User: The target is a 3-hydroxyisobutyrate dehydrogenase-like NAD-binding domain-containing protein from Synergistales.

Target sequence: MFFIGEEVGMGQSMKAVNQLLFGVQMVAMAEAVVFAEKSGIPPNRVFEVISNCAGCSNVFMSRMPSVIKRDFSTRSTLDIQVKDMNICLQAGEKNQAPLFLTSVAKEIFKLARKDIDPREDSSAVVKFYENLAGVDPEKL

Starting nanobody, numbered sequentially: EVQLVESGGGQVETGGSLRLSCQASGSLDDLDVLAWFRQRPGKEREFVATILVGNSVTTYGSSVKGRFTISRDNAKSTVYLQMNSLKPEDTAVYYCYANNEWFNSWGQGTQVTVSS

Modelled complex:
């Protein structure tokens, strides 16, 4: 998917597709990590194993280290994810494209932003899931 | 898309050290994560080490933690893997990996052989 058309708007549509996947995969990663933590599997073990499995993605590779080290200082913030999900949803509404997972991801980022510094990396959405599940990653 | 070329592999005795290099064709600042993987004989490829570009956070596989160090030199567009206290079990082809929001790339690998 390295070449996209030269027409005005085609490049923006493909960027929206990429950001849709980026945001949804970020939420999926957070949910999967907390799912594993509830089973007693620490995030560093999840990363070590899944990094070479079918469940791996570029988002997983680039953001799990932040989760493991609890260092959410990076370029792609929670606020940016809310903005990008809105762009995708507006385009989907206009074009009659059903966006179920995108809608859920947007609401999760919005809720996470209420209790987490919105300038932290979007992988900080894991904290939203940890709070919901009653997981303290320091006690694993 | 970035091209990655590994170098620095070779033969070393148990307890020895090697430093692997991975030259990127473009600026490292355009990437999100840099990593090393390895494939031991008869085994699946496995994670070795990562460094995040944005905040320099590092992560290591459990079998290499404390012995291996990942680092980078932005001026040379190069990623390093310093391997100390090498064991025969570290014998593998070592692969450099990088990604950002748009692509990921793998090097062709460099052979490391640790003899008794």
């Amino acid at each position: 998917m390295f070449f996209i058309g030269e027409e005005v708007g085609m490049g923006q549509s493909m960027k929206a597709v990429n950001q849709l996947l980026f945001g949804v995969q970020m939420v999926a990663m957070a949910e999967a990590v907390v799912f594993a933590e509830k089973s007693g599997i620490p995030p560093n073990r999840v990363f070590e194993v899944i990094s070479n499995c079918a469940g791996c993605s570029n988002v997983f590779m680039s953001r799990m280290p932040s989760v493991i080290k609890r260092d959410f200082s990076t370029r792609s913030t929670l606020d940016i994810q809310v903005k990008d999900m809105n762009i995708c949803l507006q385009a989907g509404e206009k074009n009659q494209a059903p966006l179920f997972l995108t809608s859920v991801a947007k609401e999760i980022f919005k809720l996470a932003r209420k209790d987490i510094d919105p300038r932290e990396d979007s992988s900080a959405v894991v904290k939203f899931y940890e709070n919901l599940a009653g997981v303290d990653p320091e006690k694993l | 898309e970035v091209q990655l070329v590994e170098s620095g592999g070779g033969q070393v005795e148990t307890g020895g050290s090697l430093r692997l290099s991975c030259q990127a064709s473009g600026s490292l600042d355009d990437l999100d994560v840099l990593a090393w993987f390895r494939q031991r004989p008869g085994k699946e490829r496995e994670f070795v080490a990562t460094i995040l570009v944005g905040n320099s956070v590092t992560t290591y596989g459990s079998s290499v933690k404390g012995r291996f160090t990942i680092s980078r030199d932005n001026a040379k567009s190069t990623v390093y893997l310093q391997m100390n206290s090498l064991k025969p079990e570290d014998t593998a082809v070592y692969y450099c990996y990088a990604n950002n929001e748009w692509f990921n790339s793998w090097g062709q690998g460099t052979q490391v052989t640790v003899s008794s």

Expert: All structures and binding effects here are predictions, not measurements, and may be mistaken.

User: Would mutating the binder's asparagine 104 to arginine make it hold the target more firmly?

Expert: No, the predicted hold is about as firm as before. In CDR3, Asn104 hydrogen-bonds to target Asn58, while arginine rests against that residue, apparently an even trade. The starting design remains the reference.

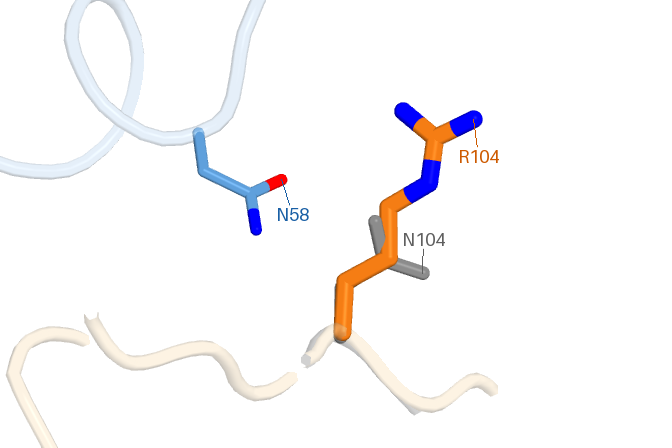
Asparagine 104 to arginine beside target Asn58, with the old side chain gray, the new one orange and the target blue. Here and below, any dashes link polar atoms that lie close in one sampled model; some don't hold up in repeat predictions, and the text doesn't count them.

User: Briefly: phenylalanine 103 to tyrosine and binding?

Expert: No predicted effect, so the reference stands. This CDR3 ring only grazes target Phe2 and Asn58. Tyrosine brushes just Asn58, and its hydroxyl finds no steady partner.

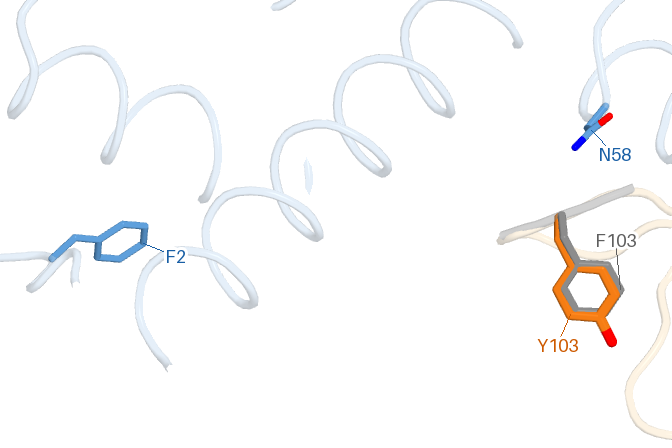
Phenylalanine 103 to tyrosine, with target Phe2 and Asn58.

User: Is binding lost with glycine 54 to phenylalanine?

Expert: No, the prediction is a gain, and this becomes the reference. Gly54 in CDR2 hardly reaches target Thr74, whereas the ring lies against the loop residues Ser73, Thr74 and Arg75. It probably covers surface that glycine, lacking a side chain, leaves bare.

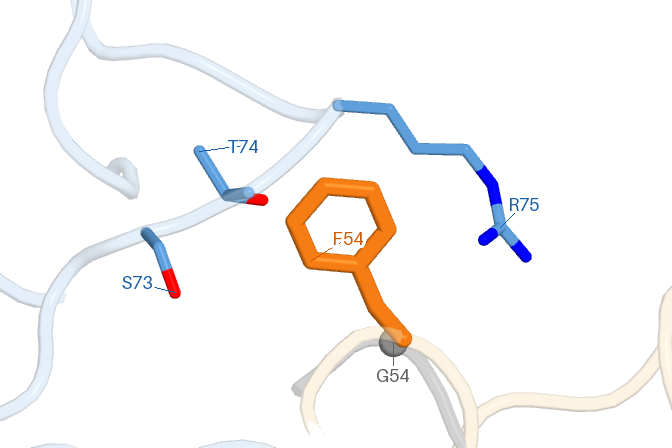
Glycine 54 to phenylalanine, with target Ser73, Thr74 and Arg75.

User: How does tyrosine 97 to asparagine, with asparagine 100 to aspartate, rank against the reference?

Expert: Far below it in predicted binding. These CDR3 positions lose their packing on target Met61 and backbone hydrogen bond to target Asn58, respectively. Binder Trp102 picks up target Met14, but binder Val33, Arg45 and Asn99 lose contacts with Met61, Asn52 and Asn58. This mutant cannot separate the two mutations' effects.

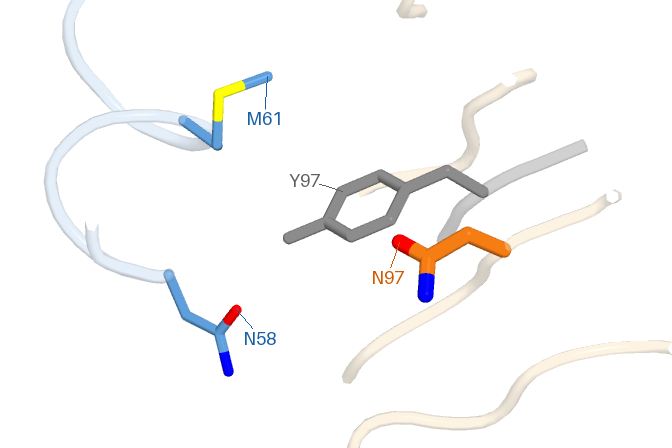
Tyrosine 97 to asparagine, with target Asn58 and Met61.

User: Would tyrosine 97 to leucine alone give a firmer hold?

Expert: No, a much weaker one is predicted. Leucine scarcely reaches target Met61, and the same contacts from binder Val33, Arg45 and Asn99 disappear. Hydrophobicity alone seems insufficient: methionine packs well against aromatic rings, and this ring may also steady its neighbours.

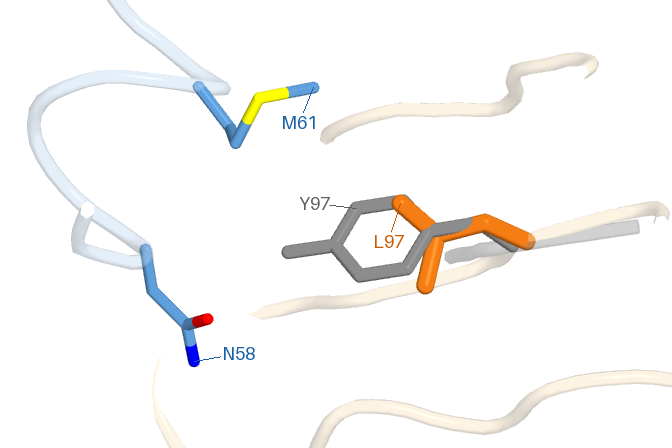
Tyrosine 97 to leucine, with target Asn58 and Met61.

User: What does asparagine 55 to valine do to binding?

Expert: It severely impairs predicted binding. Asn55 in CDR2 hydrogen-bonds to target Ser73, but the mutant cannot be placed reliably on the target, so there are no new contacts to compare. A branched, nonpolar side chain may suit this loop poorly.

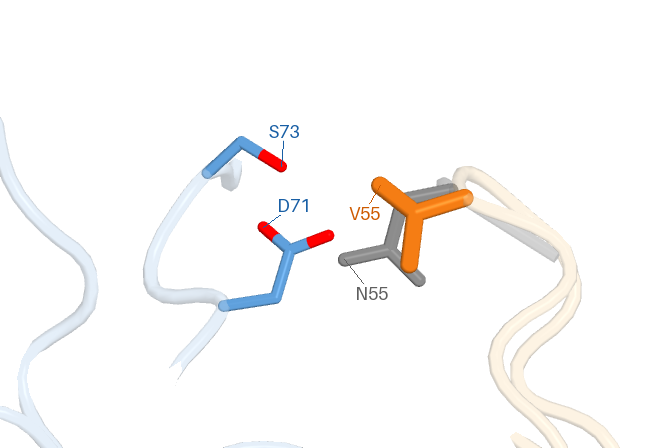
Asparagine 55 to valine, with target Asp71 and Ser73.

User: Does threonine 59 to valine cost binding?

Expert: No, predicted binding improves, making this the new reference. Thr59 in CDR2 packs against target Phe47, and valine adds Pro65, Ile68 and Lys69. Swapping a hydroxyl for a methyl likely suits this largely hydrophobic patch, even though binder Thr58 loses its backbone hydrogen bond to Lys69.

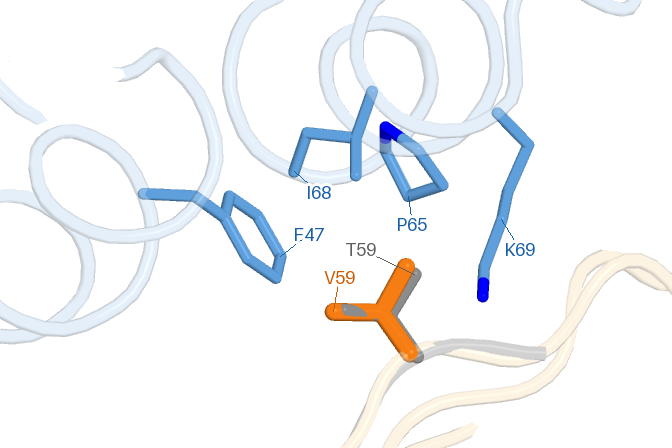
Threonine 59 to valine, with target Phe47, Pro65, Ile68 and Lys69.

User: Where does asparagine 100 to arginine, plus asparagine 104 to tyrosine, rank?

Expert: Far below the reference, by prediction. Both positions give up hydrogen bonds to target Asn58 and merely brush it, with Arg100 also grazing target Phe2. Binder Asn99 and Glu101 lose hydrogen bonds to Asn58 and Asn18, and binder Val59 slips off Lys69. The bulkier pair may displace CDR3, though neither can be blamed alone.

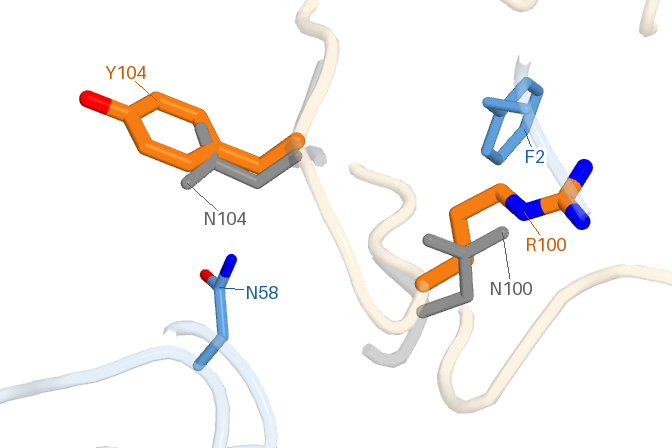
Asparagine 100 to arginine and asparagine 104 to tyrosine, with target Phe2 and Asn58.

User: Would the binder grip more tightly with aspartate 29 to leucine?

Expert: No, the expected grip is about the same, and the reference stays. Neither residue at this CDR1 position makes steady contact with the target, which probably explains why removing the charge matters little.

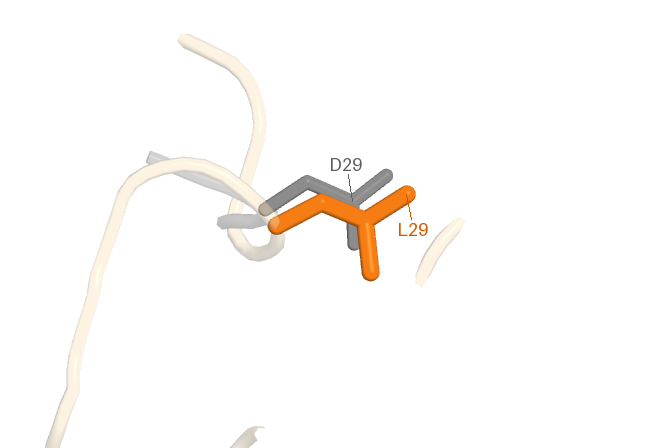
Aspartate 29 to leucine, with no target residue close enough to draw.

User: In short: valine 33 to alanine, with asparagine 55 to serine, and binding?

Expert: The pair improves predicted binding and is carried forward. In CDR1, Ala33 keeps valine's contact with target Ser62 but gives up Met61. Ser55 trades the hydrogen bond to target Ser73 for glancing contact with it and Asp71, so losing that bond hardly explains the earlier Val55 result. Binder Asp29 gains a backbone hydrogen bond to target Arg75. Smaller side chains may let the loops settle differently, but neither mutation can take sole credit.

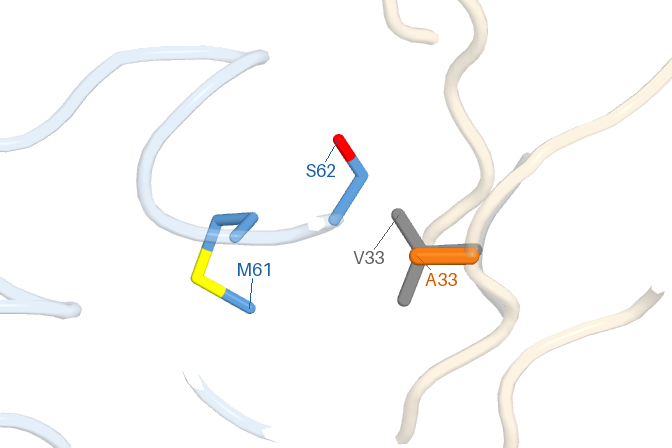
Valine 33 to alanine, with target Met61 and Ser62.

User: Is binding lost with aspartate 32 to glycine and alanine 33 to threonine?

Expert: Yes, predicted binding declines sharply. Binder Asp32 lightly touches target Ser62, Arg63 and Arg75, while glycine makes no steady contact. Thr33 still meets Ser62, but binder Asp29 loses its bond to Arg75. Removing a negative charge near two arginines, loosening CDR1 or enlarging residue 33 could each contribute.

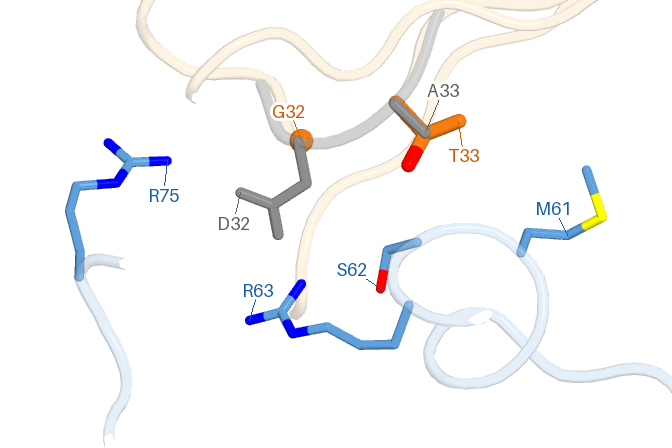
Alanine 33 to threonine and aspartate 32 to glycine, with target Met61, Ser62, Arg63 and Arg75.

User: How should alanine 33 to glutamate be ranked?

Expert: Far below the reference in the predictions. Where alanine rests on target Ser62, glutamate hydrogen-bonds to its backbone and packs against Met61. However, binder Asp29, Phe47 and Leu52 lose contacts with target Arg75, Glu48 and Ser62, respectively. A long, charged side chain probably fits this spot poorly.

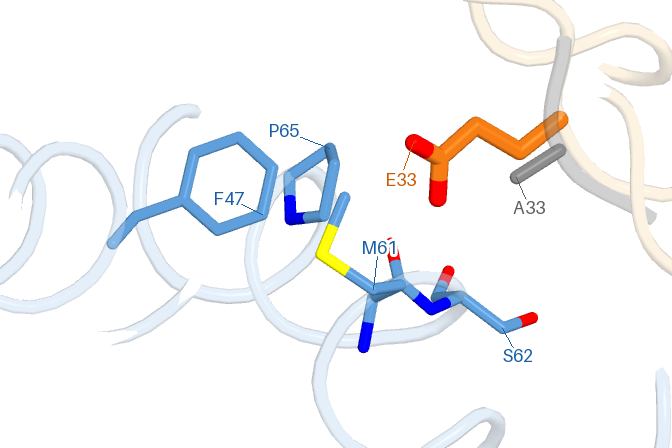
Alanine 33 to glutamate, with target Phe47, Met61, Ser62 and Pro65.

User: Would aspartate 30 to serine strengthen the hold?

Expert: No, the computed hold is much the same, so the reference is kept. Neither residue at this CDR1 position steadily contacts the target. Neighbouring Asp29 loses its backbone bond to target Arg75, suggesting that bond is dispensable.

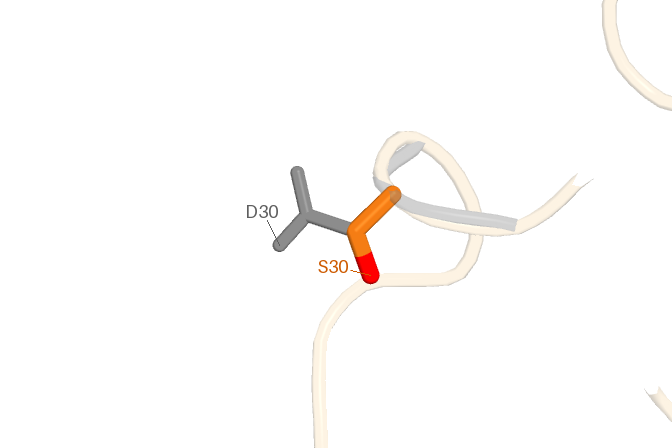
Aspartate 30 to serine, with no target residue near enough to show.

User: And the effect on binding of aspartate 29 to leucine together with asparagine 104 to arginine?

Expert: Essentially none is predicted, as with each separately on earlier references, and neither is kept. Position 29 goes from a backbone hydrogen bond with target Arg75 to a faint touch. Arg104 preserves the hydrogen bond to target Asn58 and adds packing against it.

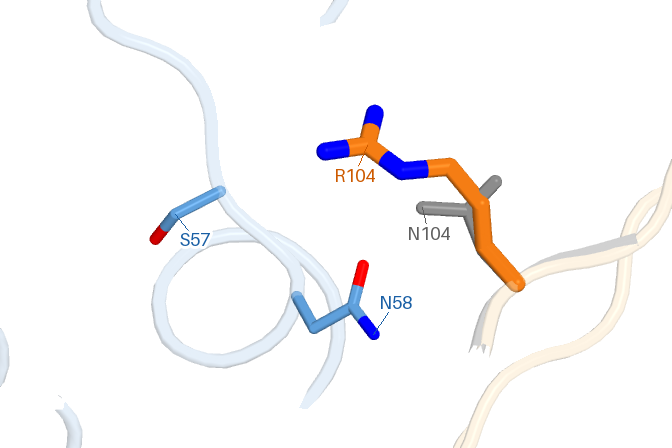
Asparagine 104 to arginine, with target Ser57 and Asn58.

User: Does binding drop with tyrosine 97 to lysine?

Expert: Yes, steeply, according to the prediction. Lysine only skims target Met61, and binder Asp29 and Asn104 lose hydrogen bonds to target Arg75 and Asn58. Like asparagine and leucine, it lacks the broad ring that this position seems to need.

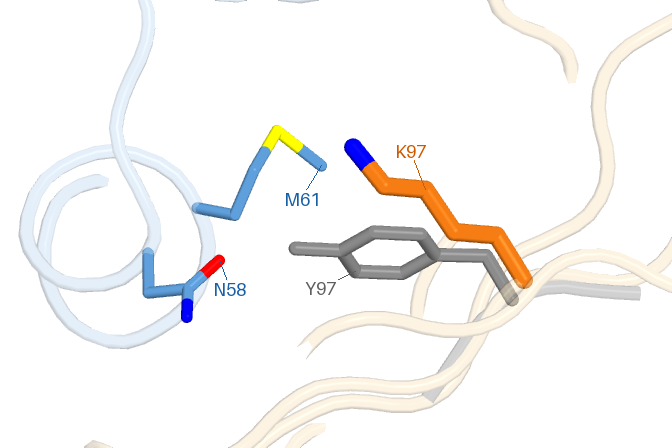
Tyrosine 97 to lysine, with target Asn58 and Met61.

User: Where does valine 57 to tyrosine, with valine 59 to aspartate, stand against the reference?

Expert: Its predicted binding is far lower. In CDR2, Tyr57 keeps target Pro65 and Lys69 and exchanges Asp71 for Ile68. Asp59 abandons valine's packing on target Phe47, Pro65, Ile68 and Lys69, only grazing Asn44 and Ile68. Binder Tyr97 gains a hydrogen bond to Asn58, but binder Phe103 loses its backbone bond there, and binder Phe54 leaves Ser73 and Thr74. Charge on the hydrophobic patch is a plausible cause, though tyrosine's bulk may contribute.

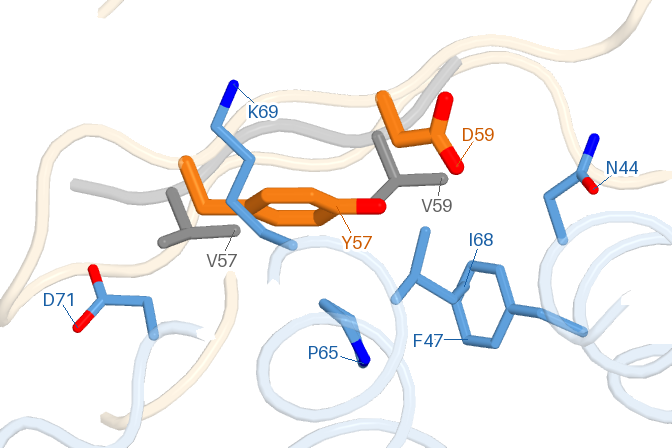
Valine 57 to tyrosine and valine 59 to aspartate, with target Asn44, Phe47, Pro65, Ile68, Lys69 and Asp71.

User: Which design is best overall, and what does this target want?

Expert: The best combines glycine 54 to phenylalanine, threonine 59 to valine, valine 33 to alanine and asparagine 55 to serine. It is predicted to bind far better than the start, with a confidently modelled interface.

Its sequence: EVQLVESGGGQVETGGSLRLSCQASGSLDDLDALAWFRQRPGKEREFVATILVFSSVTVYGSSVKGRFTISRDNAKSTVYLQMNSLKPEDTAVYYCYANNEWFNSWGQGTQVTVSS

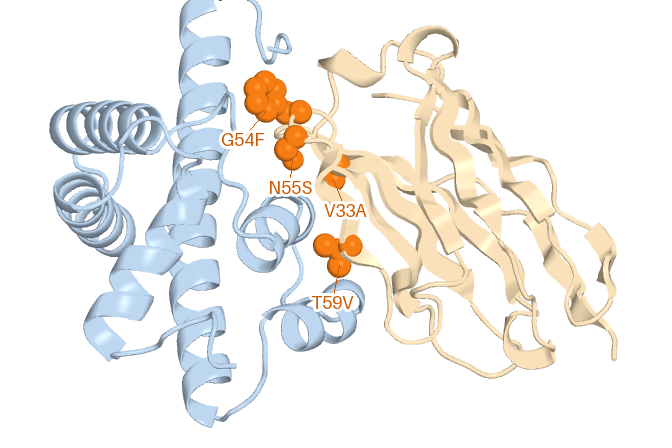
The final complex, with the target pale blue, the binder pale orange and side chains that differ from the start as orange spheres.

The predictions favor nonpolar packing from CDR2: Phe54 on the target's Ser73 to Arg75 loop, and Val59 on its Phe47, Pro65 and Ile68 patch, with binder Leu52 and Val57 nearby. In CDR3 they favor aromatic Tyr97 against target Met61, and hydrogen bonds from Asn99, Asn100 and the Phe103 backbone to target Asn58. Small Ala33 and Ser55 are favored as a pair.

Binder Glu101 and Trp102 also meet the target around Asn18, and framework Phe37, Arg45, Phe47 and Ser62 meet its helix spanning Phe47 to Asn52, though none of these is varied. Binder positions 29, 30, 103 and 104 tolerate some change without predicted benefit.

The predictions argue against removing the ring at 97, or placing glutamate at 33 or valine at 55. They also disfavor the pairs Gly32 with Thr33, Arg100 with Tyr104, and Tyr57 with Asp59.